Mutating a minibinder against a Cu-Zn superoxide dismutase

The target was superoxide dismutase [Cu-Zn] from Betaproteobacteria.

Target sequence: MPYRFLILAASAAALTACSTPEPQPAQAIARLQATSGSKVSGDVKFTQKTGQQVVINAVIHGLKPNSEHGFHIHDKGDCGDNGNAAAGHFNPSGNPHGKYDSTQHHMGDLPSLKADSNGVATVNVQSADITLLAGPGNVIGRAVIVHAQPDDYTTQPTGNAGARIACAVISRD

Starting binder: QTLAEFYRDPDIAALRDYFRANGFPDFPIGDATQYFKYYYRRNPGATFEDFFRWFREEARRRGDPYFQ

The predicted pose of the binder on its target:
Amino acid sequence: MPYRFLILAASAAALTACSTPEPQPAQAIARLQATSGSKVSGDVKFTQKTGQQVVINAVIHGLKPNSEHGFHIHDKGDCGDNGNAAAGHFNPSGNPHGKYDSTQHHMGDLPSLKADSNGVATVNVQSADITLLAGPGNVIGRAVIVHAQPDDYTTQPTGNAGARIACAVISRD
Amino acid sequence: QTLAEFYRDPDIAALRDYFRANGFPDFPIGDATQYFKYYYRRNPGATFEDFFRWFREEARRRGDPYFQ
């Protein structure tokens, strides 16, 4: 009687330990174009690592020296009609207007620009309110606007920030 | 478009026409959309007539050049 030899080859699956690279941050940019006869220009950069807050960096030129300017994300990514086509502040939560770090503010409320003696404002902040990822706080395809006047942080619904003097659509970079 | 639908996503051309018809032909429409949404959120049963009654009183009270 011939016995069949069953050779059980135990195949050890080699688990190749591949290091997973850190995911690249989501990035977006808004390249400001002057509106309402201003000379304002600059880049607003948005960076977000997955699961982290959005970092906002901007250097903005052509402002009145030593002045403050309202600075907001607006709902529509359309800079037509001197930025009026962008509509109002981005506000999916329905909150009243306020200072960006207060308990009640629009998601689109950003720190006011403070121009130095050369008419240059620098922004470097983190926002817990907005995202570059899927969700109601997603700012991709919306607009950034610089205003002519200071944001008073209290006048509803605009902060009394006045005319729109620069606008840019927020695009993935 | 219903008032609720208009509130969520205002038709800018229609809103501009309402502002023109109600005595604000040159009001900046971007700001107009903010005032409309602000009022409607606090007055969800309001009509456009109610909004413009309130809006005219706000313009008078503030003395804002955008209302003149």

Every structure and every effect on binding described here was computed, and none was measured.

The first candidate, P28I/D31A/R62V, ranked far worse than the starting binder, which remained the parent, the design on which new mutations were made. Binder Asp31 had formed a salt bridge with target Arg164, Arg62 had hydrogen-bonded to the backbone of target Gln156, and Pro28 had grazed target Asn84. The mutant could not be placed reliably, perhaps because nonpolar side chains cannot supply those bonds.

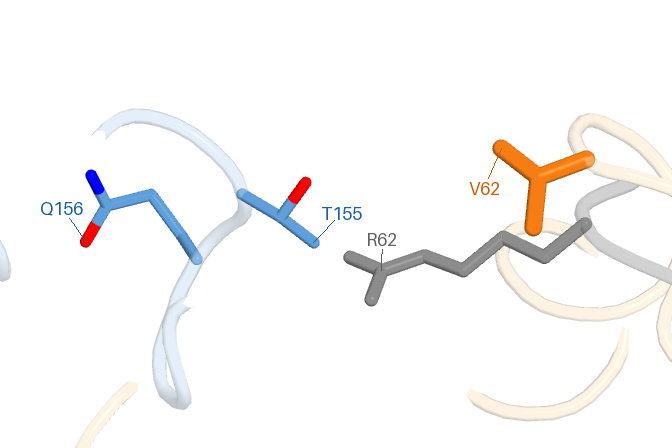
R62V overlaid on the parent's pose near target Thr155 and Gln156, with the old side chain gray, the new one orange and target residues blue. Dashes in these pictures mark polar contacts in a single prediction; some don't hold up in repeat predictions, and the text doesn't count them.

G30L/D31I/R62Q brought a large predicted loss. In binder helix 3, the Gly30 backbone had hydrogen-bonded to target Asn84 and Arg164. Leucine may have crowded this close approach, but Asp31 and Arg62 were also replaced, and no dependable pose emerged to separate the effects.

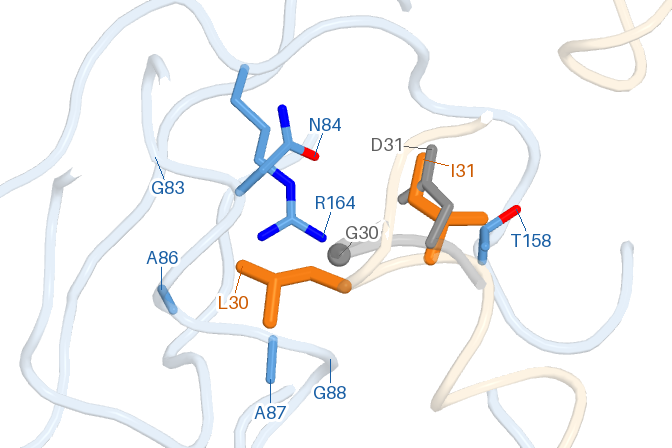
G30L and D31I overlaid on the parent's pose near target Asn84, Thr158 and Arg164.

With Y35G, computed binding went down sharply. Tyr35, in binder helix 3, had rested against target Pro157 and Thr158, and without it the binder's placement became uncertain. Glycine probably both removed that packing surface and loosened the helix.

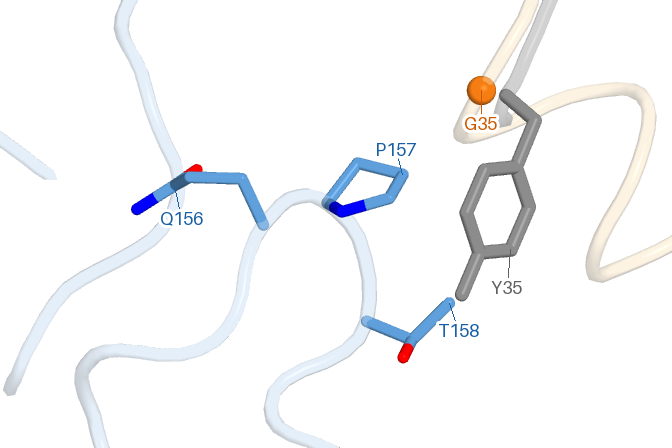
Y35G overlaid on the parent's pose beside target Pro157 and Thr158.

P10L ranked worse than the parent. Pro10 sat in a binder loop with no consistent target contact, and the leucine version had no reliable pose, so the contacts did not explain the loss.

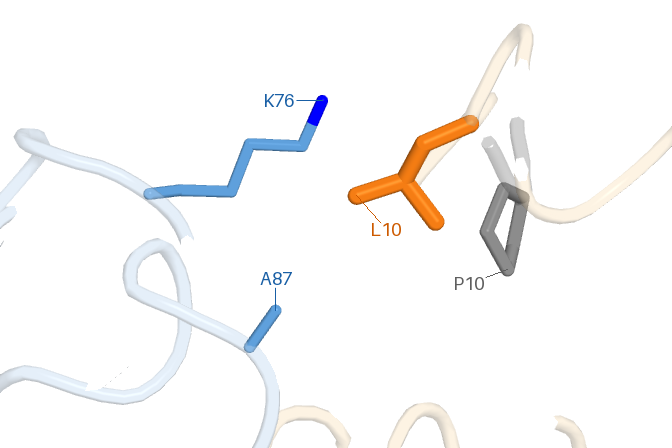
P10L near target Lys76 and Ala87.

T33V/Q34D/R62N gave a predicted gain and became the parent. In binder helix 3, Val33 still lay against target Ala87 but lacked threonine's hydrogen bond to the Gly88 backbone. Binder Asp34 kept glutamine's bond to the backbone of target His89 while losing the one to its side chain. In binder helix 4, Asn62 preserved the bond to target Gln156, packed against target Thr155 and bonded through its backbone to target Asn160. Shorter side chains at 34 and 62 may have fitted better, though no mutation was tested alone.

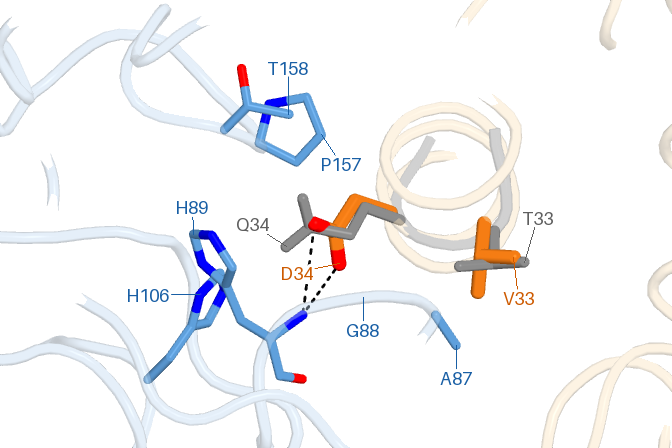
Q34D and T33V with target Ala87, Gly88, His89 and Pro157.

D34T was computed to be strongly unfavorable. Binder Asp34 had nestled against target Gly88 and Pro157 while bonding to the His89 backbone, and the mutant found no convincing pose. Since glutamine and aspartate were both accommodated, threonine's branching near the backbone may have suited this helical site poorly.

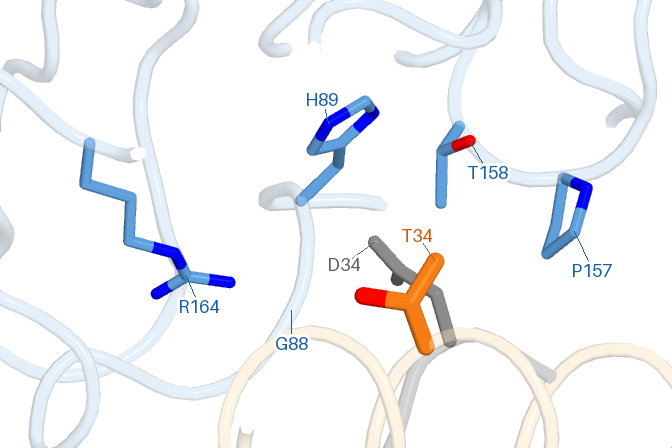
D34T among target Gly88, His89, Pro157 and Arg164.

Computed binding went down with P10L/I12L/R41Q. Binder Arg41 had packed against target Gly94, whereas the shorter glutamine only brushed it and Asn91. On the binder, Leu10 made no lasting contact, position 12 stayed marginal, and Asp9 lost its salt bridge to target Lys76. Either the lost packing or the lost bridge could have mattered.

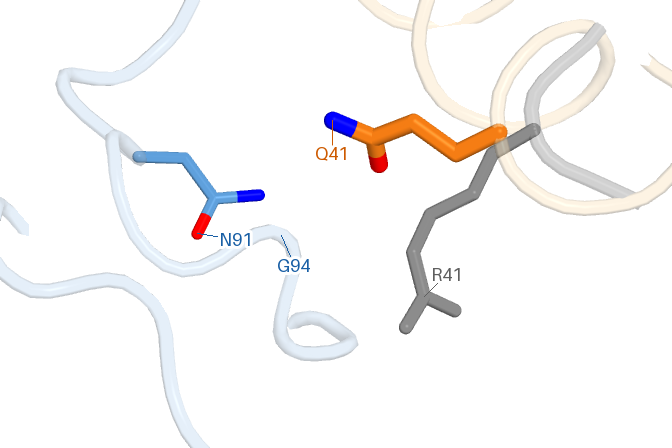
R41Q beside target Asn91 and Gly94.

K37S/Y38E ranked better and was carried forward. In binder helix 3, Lys37 had lacked a regular partner, but the small Ser37 hydrogen-bonded to the backbone of target Gly88. Glu38 gave up tyrosine's contact with target Gln156, kept Pro157 and hydrogen-bonded to target His106. The binder also shifted, bringing its Tyr7 onto target Asp75 and Lys76, while its Asp9 lost Lys76 and its Ile29 and Gly30 lost their contacts with target Asn84. The gain may have reflected this whole rearrangement.

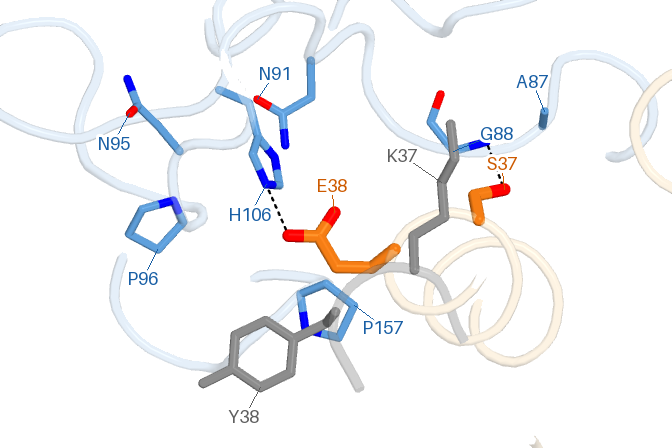
Y38E and K37S with target Gly88, His106 and Pro157.

A large predicted loss followed from I12F/G30Q/E38K. Binder Ile12 had lain against target Asp81, Asn84 and Ala85, while binder Gly30 and Glu38 had bonded to target Arg164 and His106, respectively. Added bulk at 12 or 30 and charge reversal at 38 were all plausible causes, but the modelled complex was too uncertain to tell.

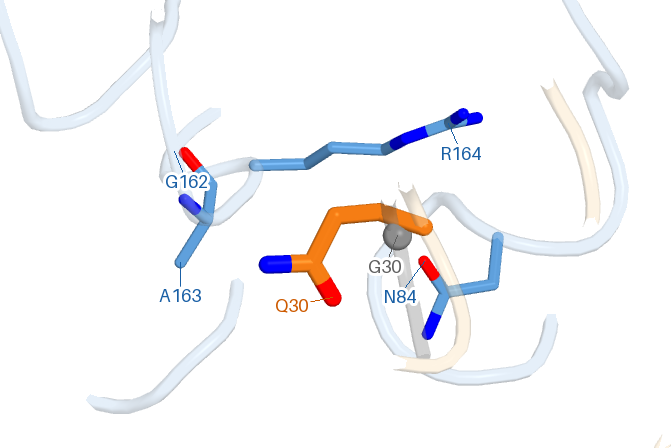
G30Q near target Asn84 and Arg164.

Y7W/P10I was expected to hurt binding. In binder helix 1, Trp7 retained the contacts with target Lys76 and Ala87 but packed against Asp75 without tyrosine's hydrogen bond, suggesting that the hydroxyl was useful. Binder Ile10 touched Lys76 as proline had, and binder Asp31 lost its packing against target Thr158.

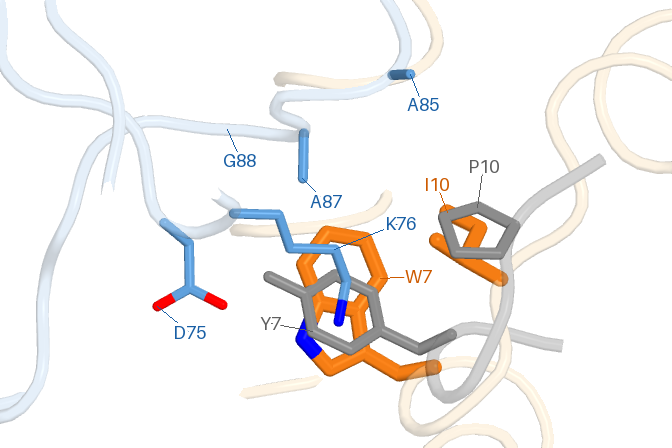
Y7W and P10I with target Asp75, Lys76 and Ala87.

V33T/E38Y, which restored the starting residues at both positions, ranked far worse. Binder Thr33 regained its bond to target Gly88, and Tyr38 exchanged the bond to target His106 for packing against Gln156. The binder shifted, recovering the earlier contacts of its Asp9, Ile29 and Gly30 and pulling Tyr7 off target Asp75 and Lys76. This suggested that Glu38 helped hold the favored pose, although position 33 changed too.

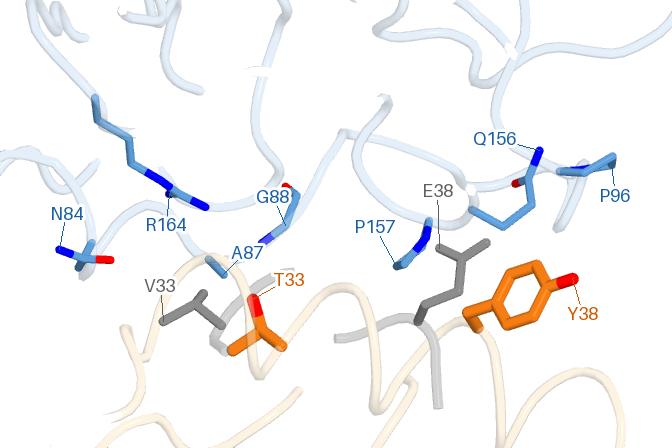
E38Y and V33T with target Ala87, Gly88, Gln156 and Pro157.

Y7E/P10D was computed to be unfavorable. Binder Glu7 formed a salt bridge with target Lys76 but gave up tyrosine's packing and hydrogen bonds. Binder Asp10 sat near the similarly charged target Asp78, and binder Tyr35 lost contact with target Thr158. Repulsion and lost packing probably outweighed the new bridge.

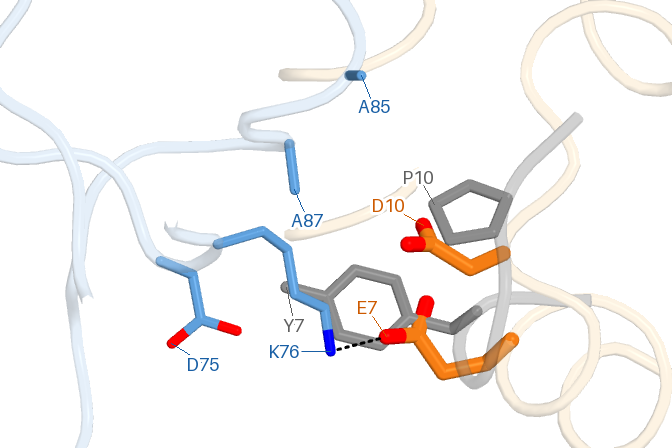
Y7E and P10D near target Asp75 and Lys76.

R8M/D31A sent computed binding far down. Binder position 8 only skimmed target Lys76 with either side chain, whereas Ala31 kept little of aspartate's packing against target Thr158. That made D31A the likelier cause, though so small a contact change did not fully explain the size of the loss.

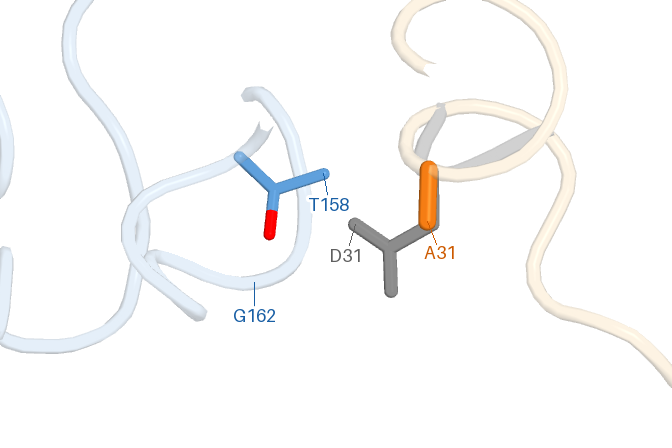
D31A beside target Thr158 and Gly162.

P10L, made on the current parent, produced a predicted gain and was kept. Binder Pro10 now lay against target Lys76, and leucine extended that packing to Ala87. The same mutation had ranked worse in the starting binder, so the intervening shift had probably brought a surface within its reach. A mutation's value can depend on the rest of the design.

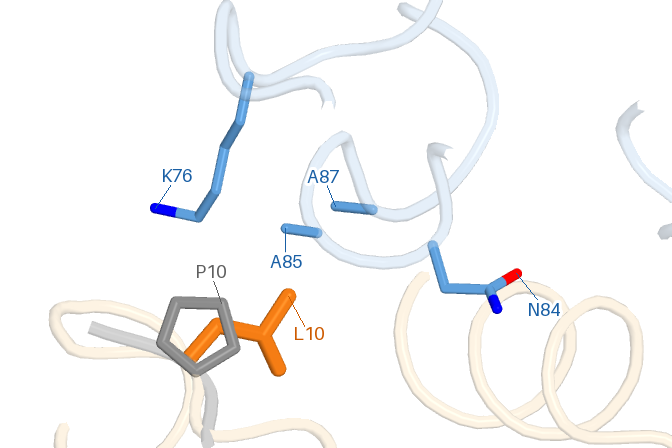
P10L with target Lys76, Ala85 and Ala87.

I12L left computed binding about unchanged and was not adopted. In binder helix 2, leucine covered target Asp81, Asn84 and Ala85 as isoleucine had, consistent with their similar size and nonpolar character. Elsewhere, binder Ile29 gained contact with target Asn84 while binder Asp31 lost target Thr158.

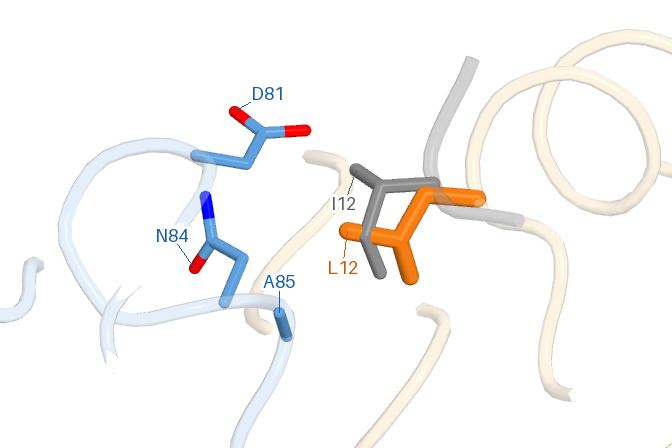
I12L against target Asp81, Asn84 and Ala85.

V33I/R41Q ranked worse. Binder Ile33 reached target Asn84 as well as Ala87, and Gln41 kept arginine's contacts with target Asn91 while adding a bond to the His89 backbone. Binder Tyr7 and Arg42 also gained packing. However, binder Arg16 lost its salt bridge to target Asp81, Gly30 its bond to target Arg164, and Asp31 its contact with target Thr158. These losses apparently outweighed the additions.

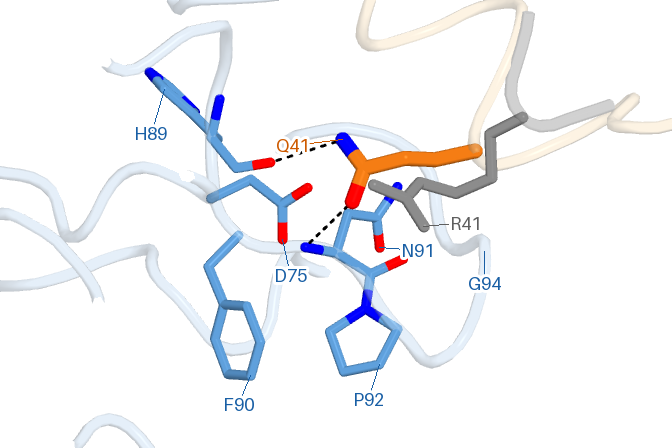
R41Q with target His89, Asn91 and Gly94.

The best design carried P10L/T33V/Q34D/K37S/Y38E/R62N. It ranked far better than the start and had a confidently predicted interface.

Final binder: QTLAEFYRDLDIAALRDYFRANGFPDFPIGDAVDYFSEYYRRNPGATFEDFFRWFREEARRNGDPYFQ

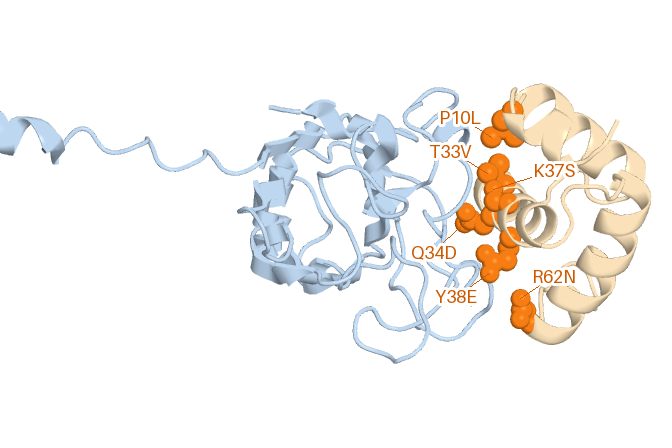
The final complex, with the target pale blue, the binder pale orange and side chains that differ from the start as orange spheres.

The predictions favored a binder whose helix 3 combined close packing with well-placed polar groups. Its Val33 covered target Ala87, its aromatic Tyr35 met target Pro157, and its Asp31 and Asp34 lay against target Thr158, with Asp34 also forming a salt bridge to target Arg164. Hydrogen bonds joined binder Gly30 to target Arg164, Ser37 to target Gly88, Glu38 to target His106 and Arg41 to target Asn91.

Around that helix, they favored a tyrosine at binder position 7 for target Asp75 and Lys76, leucine at 10 once the pose had shifted, and isoleucine or leucine at 12. Binder Arg16 supplied a positive charge for target Asp81, and Asn62 a compact amide for the backbone of target Gln156.

They disfavored glycine at binder position 35 and threonine at 34, each tested alone. Combined mutations argued less directly against bulk at 30, nonpolar replacements for Asp31, tyrosine or lysine in place of Glu38, and acidic residues at 7 and 10. New contacts did not ensure a predicted gain when established ones were lost elsewhere.